User: A methionine flanked by isoleucines stands out on an arginine-rich strand of my target, a DUF3833 domain-containing protein from the Erythrobacter/Porphyrobacter group. How does this 67-residue minibinder meet that site?

Target: MSRRALALLAPLALLPGGCVSTPDAATPIAQAETPRFDPFVFFLGPSRGEGVLDKVLSDPVAVAVESRGRIMIARHHQASWDAPDTRLLVLDQTVREEGKPPRERQWRLTEIAPGRYEGSLTDAIGPVTGRAEGNRLVLEYRMEGSFKVRQELTLSEDGTRAHNVLKVSQLGVTVAVLVEDIVRG

Starting binder: KKKKKKIKEFILYEITIRTTKGIRVFRVEVEEPESSEDLSSLLLDIINDFLDSYDDDDEEIEIEIDV

This is the structural model for those sequences.
Amino acid sequence: MSRRALALLAPLALLPGGCVSTPDAATPIAQAETPRFDPFVFFLGPSRGEGVLDKVLSDPVAVAVESRGRIMIARHHQASWDAPDTRLLVLDQTVREEGKPPRERQWRLTEIAPGRYEGSLTDAIGPVTGRAEGNRLVLEYRMEGSFKVRQELTLSEDGTRAHNVLKVSQLGVTVAVLVEDIVRG
Amino acid sequence: KKKKKKIKEFILYEITIRTTKGIRVFRVEVEEPESSEDLSSLLLDIINDFLDSYDDDDEEIEIEIDV
């Protein structure tokens, strides 16, 4: 009872180029325990990203993202200072993809536990989830059309830059990848 | 020529406090926080200073921090 099914699966997993064709996240030496990636620190205020989006069936195109983040603190229903404040990061973006009109979108993120985030993004279906570990932040969400998006952001040593590798998959198949460098300021 | 004196030593935050009685805007220039903990400490100091001058504990208060 063995072999037949298992042997078949192993070779198939390797054939499609195990999609090691995942773009080399461009500077793989960036992963480290410090500095810790805190989106409330990194994205507060203006930032700008530039990158290349590579979609199936299309030539690669340039993408630029202008971002502006702010922190909202609200005191609802609470009996003053016994309850900790809830911080909300609101990040407004203008996304400029070559060949398309500009699009605006907004992230809203809160920290639900140390290094764990939940929130929303324009056009996303259901929640955005985030997890930070060391200098890396991973965001995941879904979009209409059964698309799943995963973004891995890695913070530079001086905390002023982040490298973002964003993958879009549909039904388990990667259909787009964006590699983007984001600079604060 | 020194190659790397970090430039963003100070940052100007604009803090908007919205209440049912009105809107108040503060501007605070401080060294840029290096971590979430430092940012939280800074925000708590600002919020507590405001609350000392504000008497309505049951009011909804929204605080926005911007750069």
């Amino acid at each position: 009872m063995s072999r037949r099914a298992l042997a078949l699966l192993a070779p198939l997993a390797l054939l499609p180029g195990g999609c090691v064709s995942t773009p080399d996240a461009a500077t793989p030496i960036a992963q480290a325990e410090t500095p810790r990636f805190d989106p409330f620190v990194f994205f507060l205020g203006p930032s700008r990203g530039e990158g290349v989006l590579d979609k199936v069936l299309s030539d690669p195109v340039a993408v630029a993202v202008e971002s502006r983040g702010r922190i909202m603190i609200a005191r609802h229903h609470q009996a003053s200072w016994d309850a900790p404040d809830t911080r909300l990061l609101v990040l407004d973006q203008t996304v400029r993809e070559e060949g398309k009109p500009p699009r605006e979108r907004q992230w809203r993120l809160t920290e639900i536990a140390p290094g764990r985030y939940e929130g929303s993004l324009t056009d996303a279906i259901g929640p955005v989830t985030g997890r930070a570990e060391g200098n890396r932040l991973v965001l995941e969400y879904r979009m209409e059309g059964s698309f799943k998006v995963r973004q891995e952001l890695t913070l530079s040593e001086d905390g002023t830059r982040a490298h973002n590798v964003l993958k879009v998959s549909q039904l388990g198949v990667t259909v787009a990848v964006l590699v983007e460098d984001i600079v604060r300021g | 020529k020194k190659k790397k004196k970090k430039i963003k030593e100070f940052i100007l935050y604009e803090i908007t406090i919205r209440t049912t009685k009105g809107i108040r805007v503060f501007r605070v220039e401080v060294e840029e926080p290096e971590s979430s903990e430092d940012l939280s400490s800074l925000l708590l100091d600002i919020i507590n200073d405001f609350l000392d001058s504000y008497d309505d504990d049951d009011e909804e208060i929204e605080i926005e921090i911007d750069v």

Model: All structures and outcomes here come from a structural model, so they are plausible predictions that no measurement has confirmed.

The binder's third strand pairs with that target strand, its I61, I63 and I65 making backbone hydrogen bonds to target R75, I73 and I71. Binder E64 and D66 form salt bridges with target R70 and R68. Alongside, the binder's helix reaches from target D38, F40 and V41 to R75. Each mutant is compared with the incumbent, the best design so far.

User: What does the replacement E59N do?

Model: Predicted affinity is about the same, so the starting design stays. In the loop before the binder's third strand, glutamate only grazes target R75, and asparagine grazes R75 and H77. The charge seems to matter little at such a loose contact.

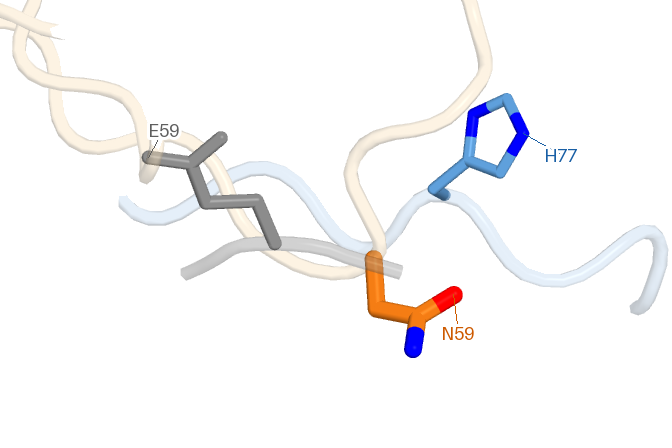
E59N is shown near target H77, with the old side chain gray, the new one orange and the target blue. Only one of the repeated predictions is pictured each time, with dashes for its possible hydrogen bonds; the discussion ignores those that don't recur across predictions.

User: What about K8R with L44M?

Model: The pair leaves predicted affinity essentially unchanged and is not kept. Binder loop position 8 has no lasting target contact as lysine or arginine. On the binder's helix, L44 brushes target D85, and methionine brushes R75 as well. Both are conservative replacements outside the core of the interface.

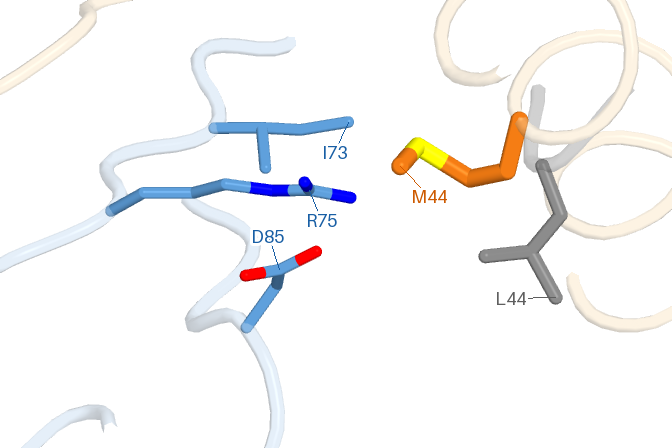
Binder L44M is shown with target I73, R75 and D85.

User: How does S36P fare?

Model: Predicted affinity is higher, and this mutant becomes the incumbent. At the start of the binder's helix, serine hydrogen-bonds to target D38 and R87. Proline instead rests against target P35, D158 and G159, and the binder shifts. Binder E37 now meets target P35 and bonds to the backbone of R36, while binder S40 takes over bonding to D38. Binder I65 loses its packing against target I71. Proline suits a helix's first turn, and the new contacts probably outweigh those lost.

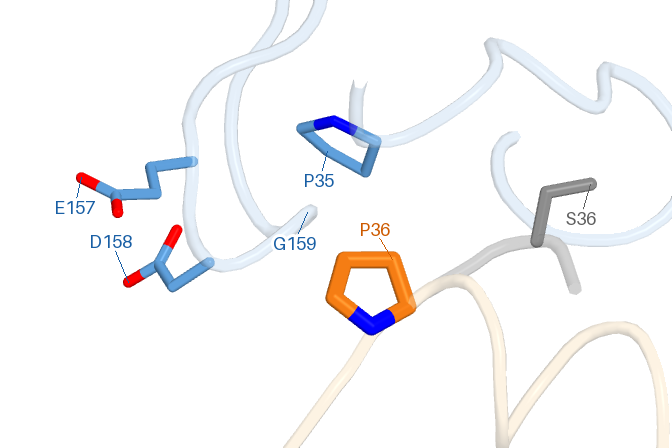
S36P is shown by target P35, D158 and G159, with the old binder laid onto the new pose.

User: And E62H?

Model: Predicted affinity is much lower. Glutamate on the binder's pairing strand lies against target M72, whereas the histidine mutant has no reliable placement on the target. Losing a negative charge beside an arginine-rich strand may be responsible, or the ring may fit poorly.

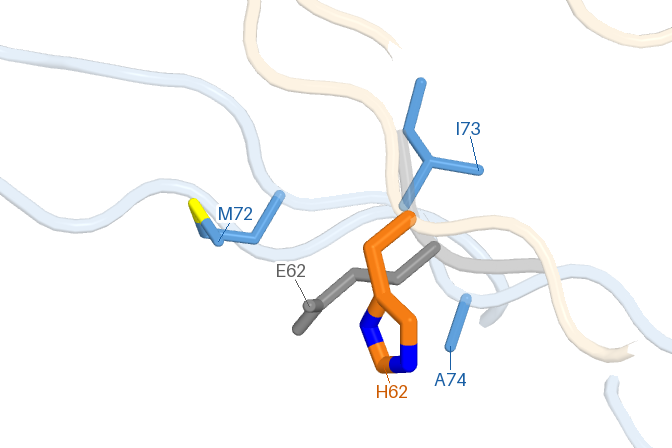
E62H is shown with target M72, I73 and A74.

User: What happens with S40H and V67I together?

Model: They give far lower predicted affinity. In the incumbent, helix residue S40 bonds to target D38, and terminal V67 sits against target L44 and G45 while its backbone bonds to R68. The mutant's position is uncertain. Both replacements add bulk at existing contacts, but neither can be singled out.

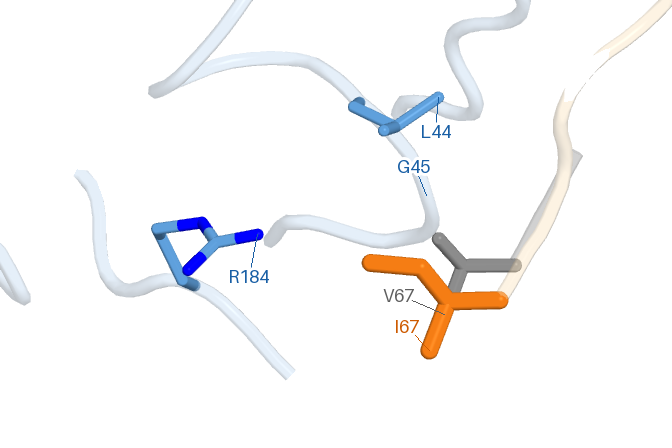
V67I is shown beside target L44, G45 and R184.

User: And L39F with D57E?

Model: This mutant's predicted affinity is lower. Binder L39 leans from the helix onto target V41, while loop residue D57 only skims target H77. No dependable arrangement emerges for the mutant. Crowding by phenylalanine is plausible, although the pair does not isolate it.

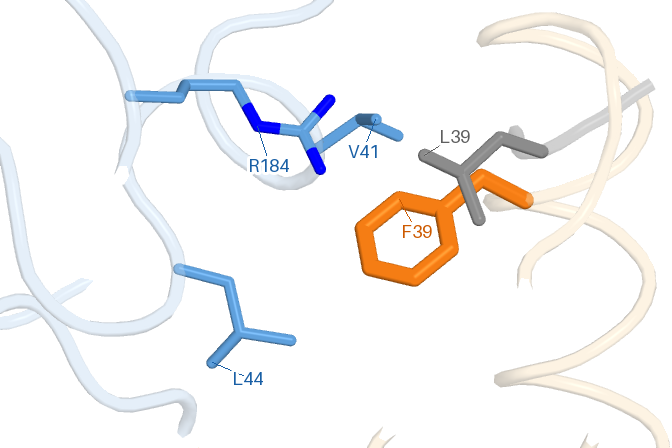
L39F is shown with target V41, L44 and R184.

User: What does E62W do?

Model: It lowers predicted affinity. Tryptophan keeps glutamate's contact with target M72 and adds R70 and V90, and binder V67 gains target P46. However, the binder shifts, separating its E32 from target R184, its P36 from target P35 and its E37 from the backbone of target R36. Extra local packing apparently fails to repay those distant losses. Histidine and tryptophan both remove the charge, which may also matter.

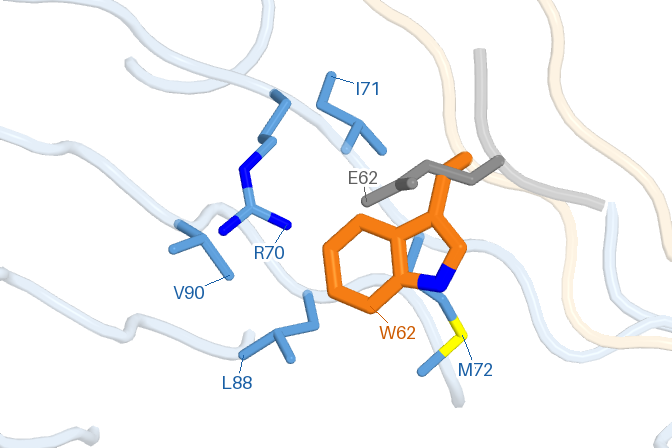
E62W is shown by target R70, M72 and V90, with the old binder laid onto the new pose.

User: How about D57N?

Model: Predicted affinity holds about level, and the incumbent stays. The binder's loop aspartate lightly touches target H77, and asparagine adds only a glancing contact with target W81. As at binder position 59, the charge appears dispensable.

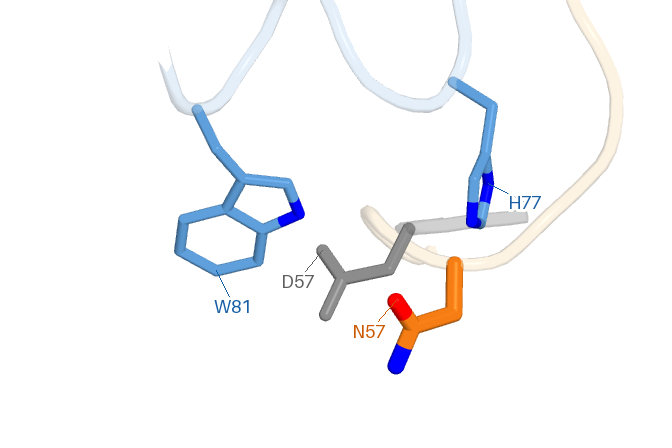
D57N is shown near target H77 and W81.

User: What comes of L51N?

Model: Much lower predicted affinity. In the incumbent, this helix leucine nestles against target I73 and D85, and its backbone bonds to R75. The mutant cannot be placed with confidence. Small, polar asparagine is probably a poor cover for the hydrophobic side chain of target I73.

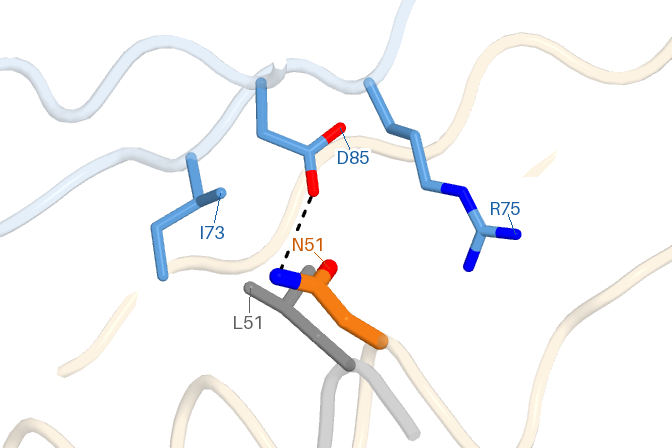
L51N is shown with target I73, R75 and D85.

User: And D56F?

Model: Predicted affinity is far lower, and the mutant has no trustworthy bound arrangement. Binder D56 lies in a loop with no persistent target contact, so the contacts do not explain this result.

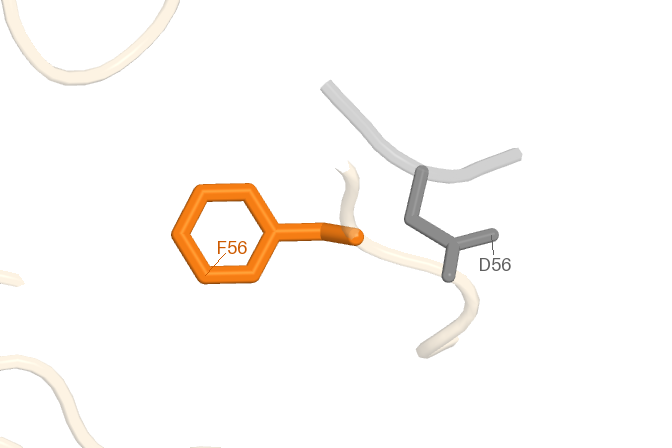
D56F is shown with the mutant laid onto the earlier design's pose and no target residue close enough to draw.

User: What about D56Q with E64W?

Model: Here too, predicted affinity is much lower, and the binder's placement is unresolved. Unlike D56, strand residue E64 has a clear role, lying across target R70 and M72 and forming a salt bridge with R70. Tryptophan cannot make that bridge. Still, D56F shows that position 56 can matter alone, so either replacement could contribute.

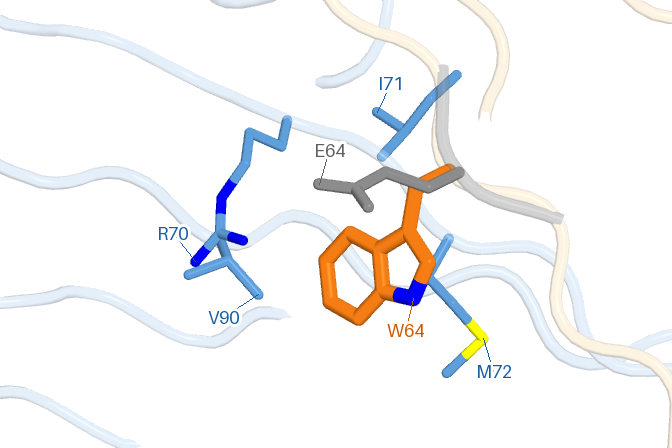
E64W is shown with target R70, I71, M72 and V90.

User: How does E60D turn out?

Model: Predicted affinity is higher, so E60D joins S36P in the incumbent. Just before the binder's pairing strand, glutamate rests against target H76. Aspartate keeps that contact and adds hydrogen bonds to the backbone and side chain of target H77. The charge is the same, so the shorter side chain probably places its carboxylate better.

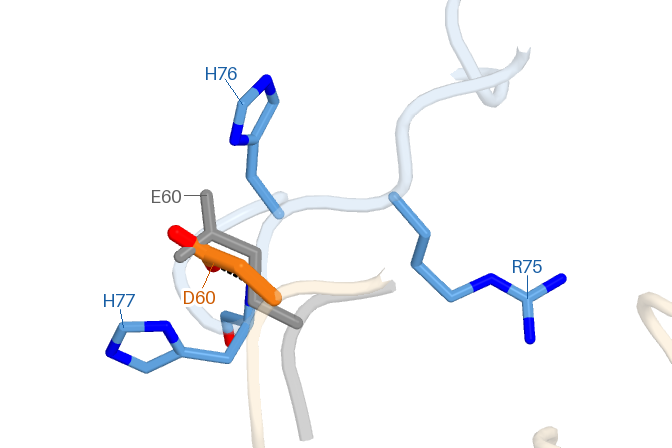
E60D is shown beside target R75, H76 and H77.

User: And L43Y with E64D?

Model: Together they make predicted affinity far lower. Binder L43 meets target L44 from the helix, and binder E64 pairs with target R70 while touching M72. The mutant finds no convincing position. Tyrosine may crowd the hydrophobic contact, or aspartate may fall short of the arginine, and the two effects cannot be separated.

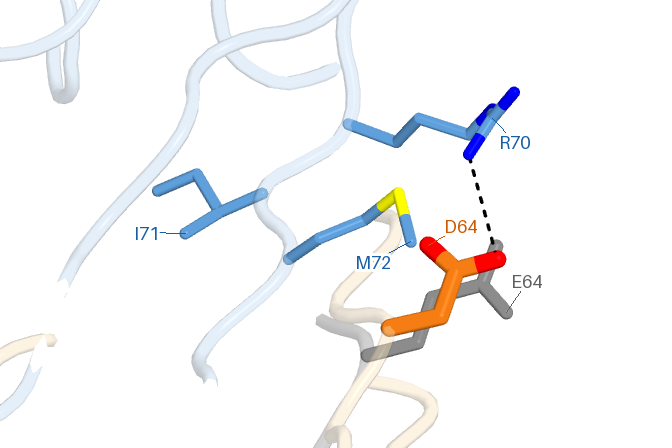
E64D is shown with target R70, I71 and M72.

User: What does S40L do?

Model: Predicted affinity is much lower. The binder's helix trades serine's hydrogen bond with target D38 for leucine's contact with V41. Binder I65 gains packing against target L44 and I71, but binder P36, L43 and I47 lose theirs against target D158, L44 and I73, respectively. The larger side chain seems to unseat the helix.

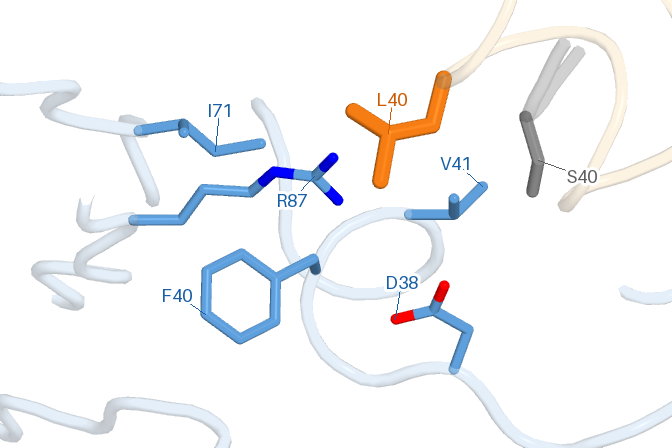
S40L is shown by target D38, F40 and V41, with the old binder laid onto the new pose.

User: What about I47Q with D55G?

Model: The pair has higher predicted affinity, and both replacements enter the incumbent. On the binder's helix, glutamine preserves isoleucine's contact with target I73 and also lies against R87, hydrogen-bonding to it. In the loop, glycine gives up aspartate's salt bridge to target R75 and hardly touches it, and binder L51 loses its backbone bond to that arginine. Glutamine's polar tip plausibly suits the border of a hydrophobic patch, but glycine's flexibility could also help, so neither gets sole credit.

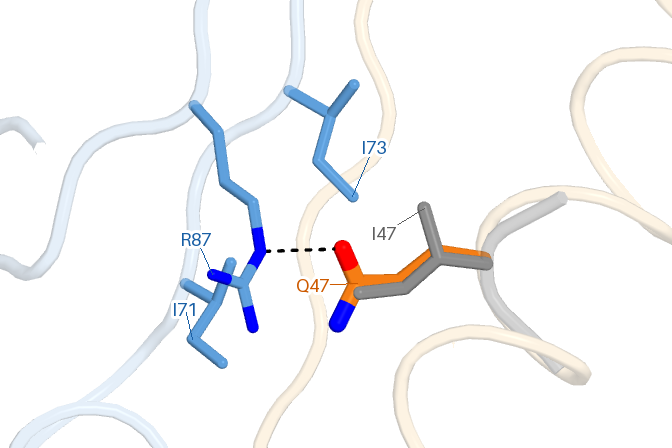
I47Q is shown with target I71, I73 and R87.

User: And S40L on this incumbent?

Model: Predicted affinity is again far lower. Leucine now reaches target F40, L44 and I71, at the cost of the bond to D38. Binder P36 exchanges target P35 and D158 for R184, binder E37 gains target V41, and target L44 gains binder L39 but loses Y13. In both backgrounds, new hydrophobic contacts appear unable to substitute for a small hydrogen-bond donor.

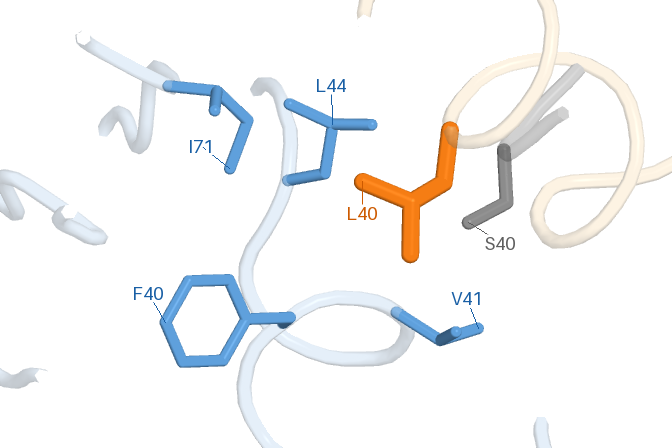
S40L is shown by target F40, V41, L44 and I71, with the old binder laid onto the new pose.

User: How does D58T fare?

Model: There is no appreciable change in predicted affinity, and it is not carried forward. Either side chain in this binder loop merely brushes target H77. Binder I65 gains contact with target I73, without evident benefit.

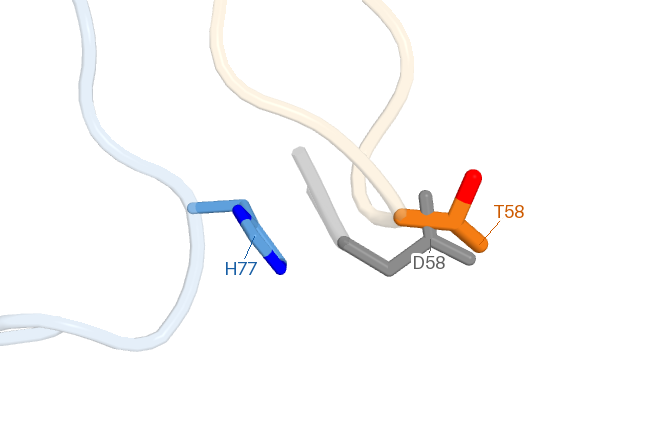
D58T is shown near target H77.

User: Which design is best overall, and what does this target want?

Model: The best carries S36P, I47Q, D55G and E60D. Its predicted affinity is much higher than the starting design's, and its interface is modelled with confidence.

Final binder: KKKKKKIKEFILYEITIRTTKGIRVFRVEVEEPESPEDLSSLLLDIQNDFLDSYGDDDEDIEIEIDV

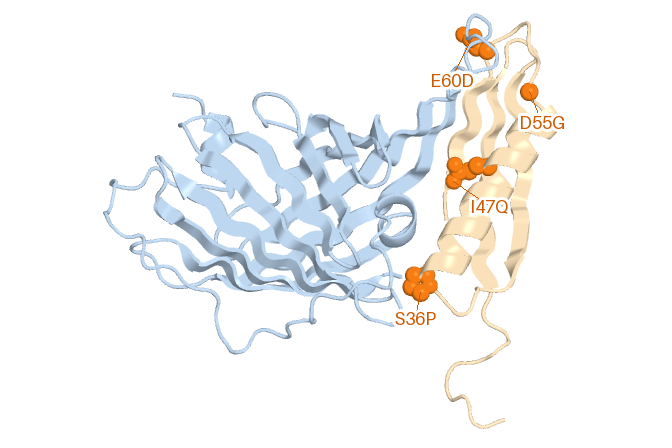
The final complex is shown with the target pale blue, the binder pale orange and side chains that differ from the start as orange spheres.

The predictions favor a binder strand whose I61, I63 and I65 pair with the target's backbone, with acidic E64 and D66 facing target R70 and R68. They prefer glutamate to histidine or tryptophan at binder position 62, and the shorter aspartate at 60, where it bonds to target H77.

Along the binder's helix, they favor proline at 36 against target P35, D158 and G159, and a small serine at 40 bonding to target D38. Binder leucines 39, 43 and 51 cover the hydrophobic patch formed by target V41, L44, I71 and I73. Glutamine at 47 reaches target R87, though its benefit is seen only together with glycine at 55.

The predictions argue against leucine at binder position 40, asparagine at 51 and phenylalanine at 56. Paired replacements also suggest caution about adding bulk at 39, 43 or 67, or changing E64. Binder positions 57 to 59 tolerate the small polar replacements tried, with no predicted gain.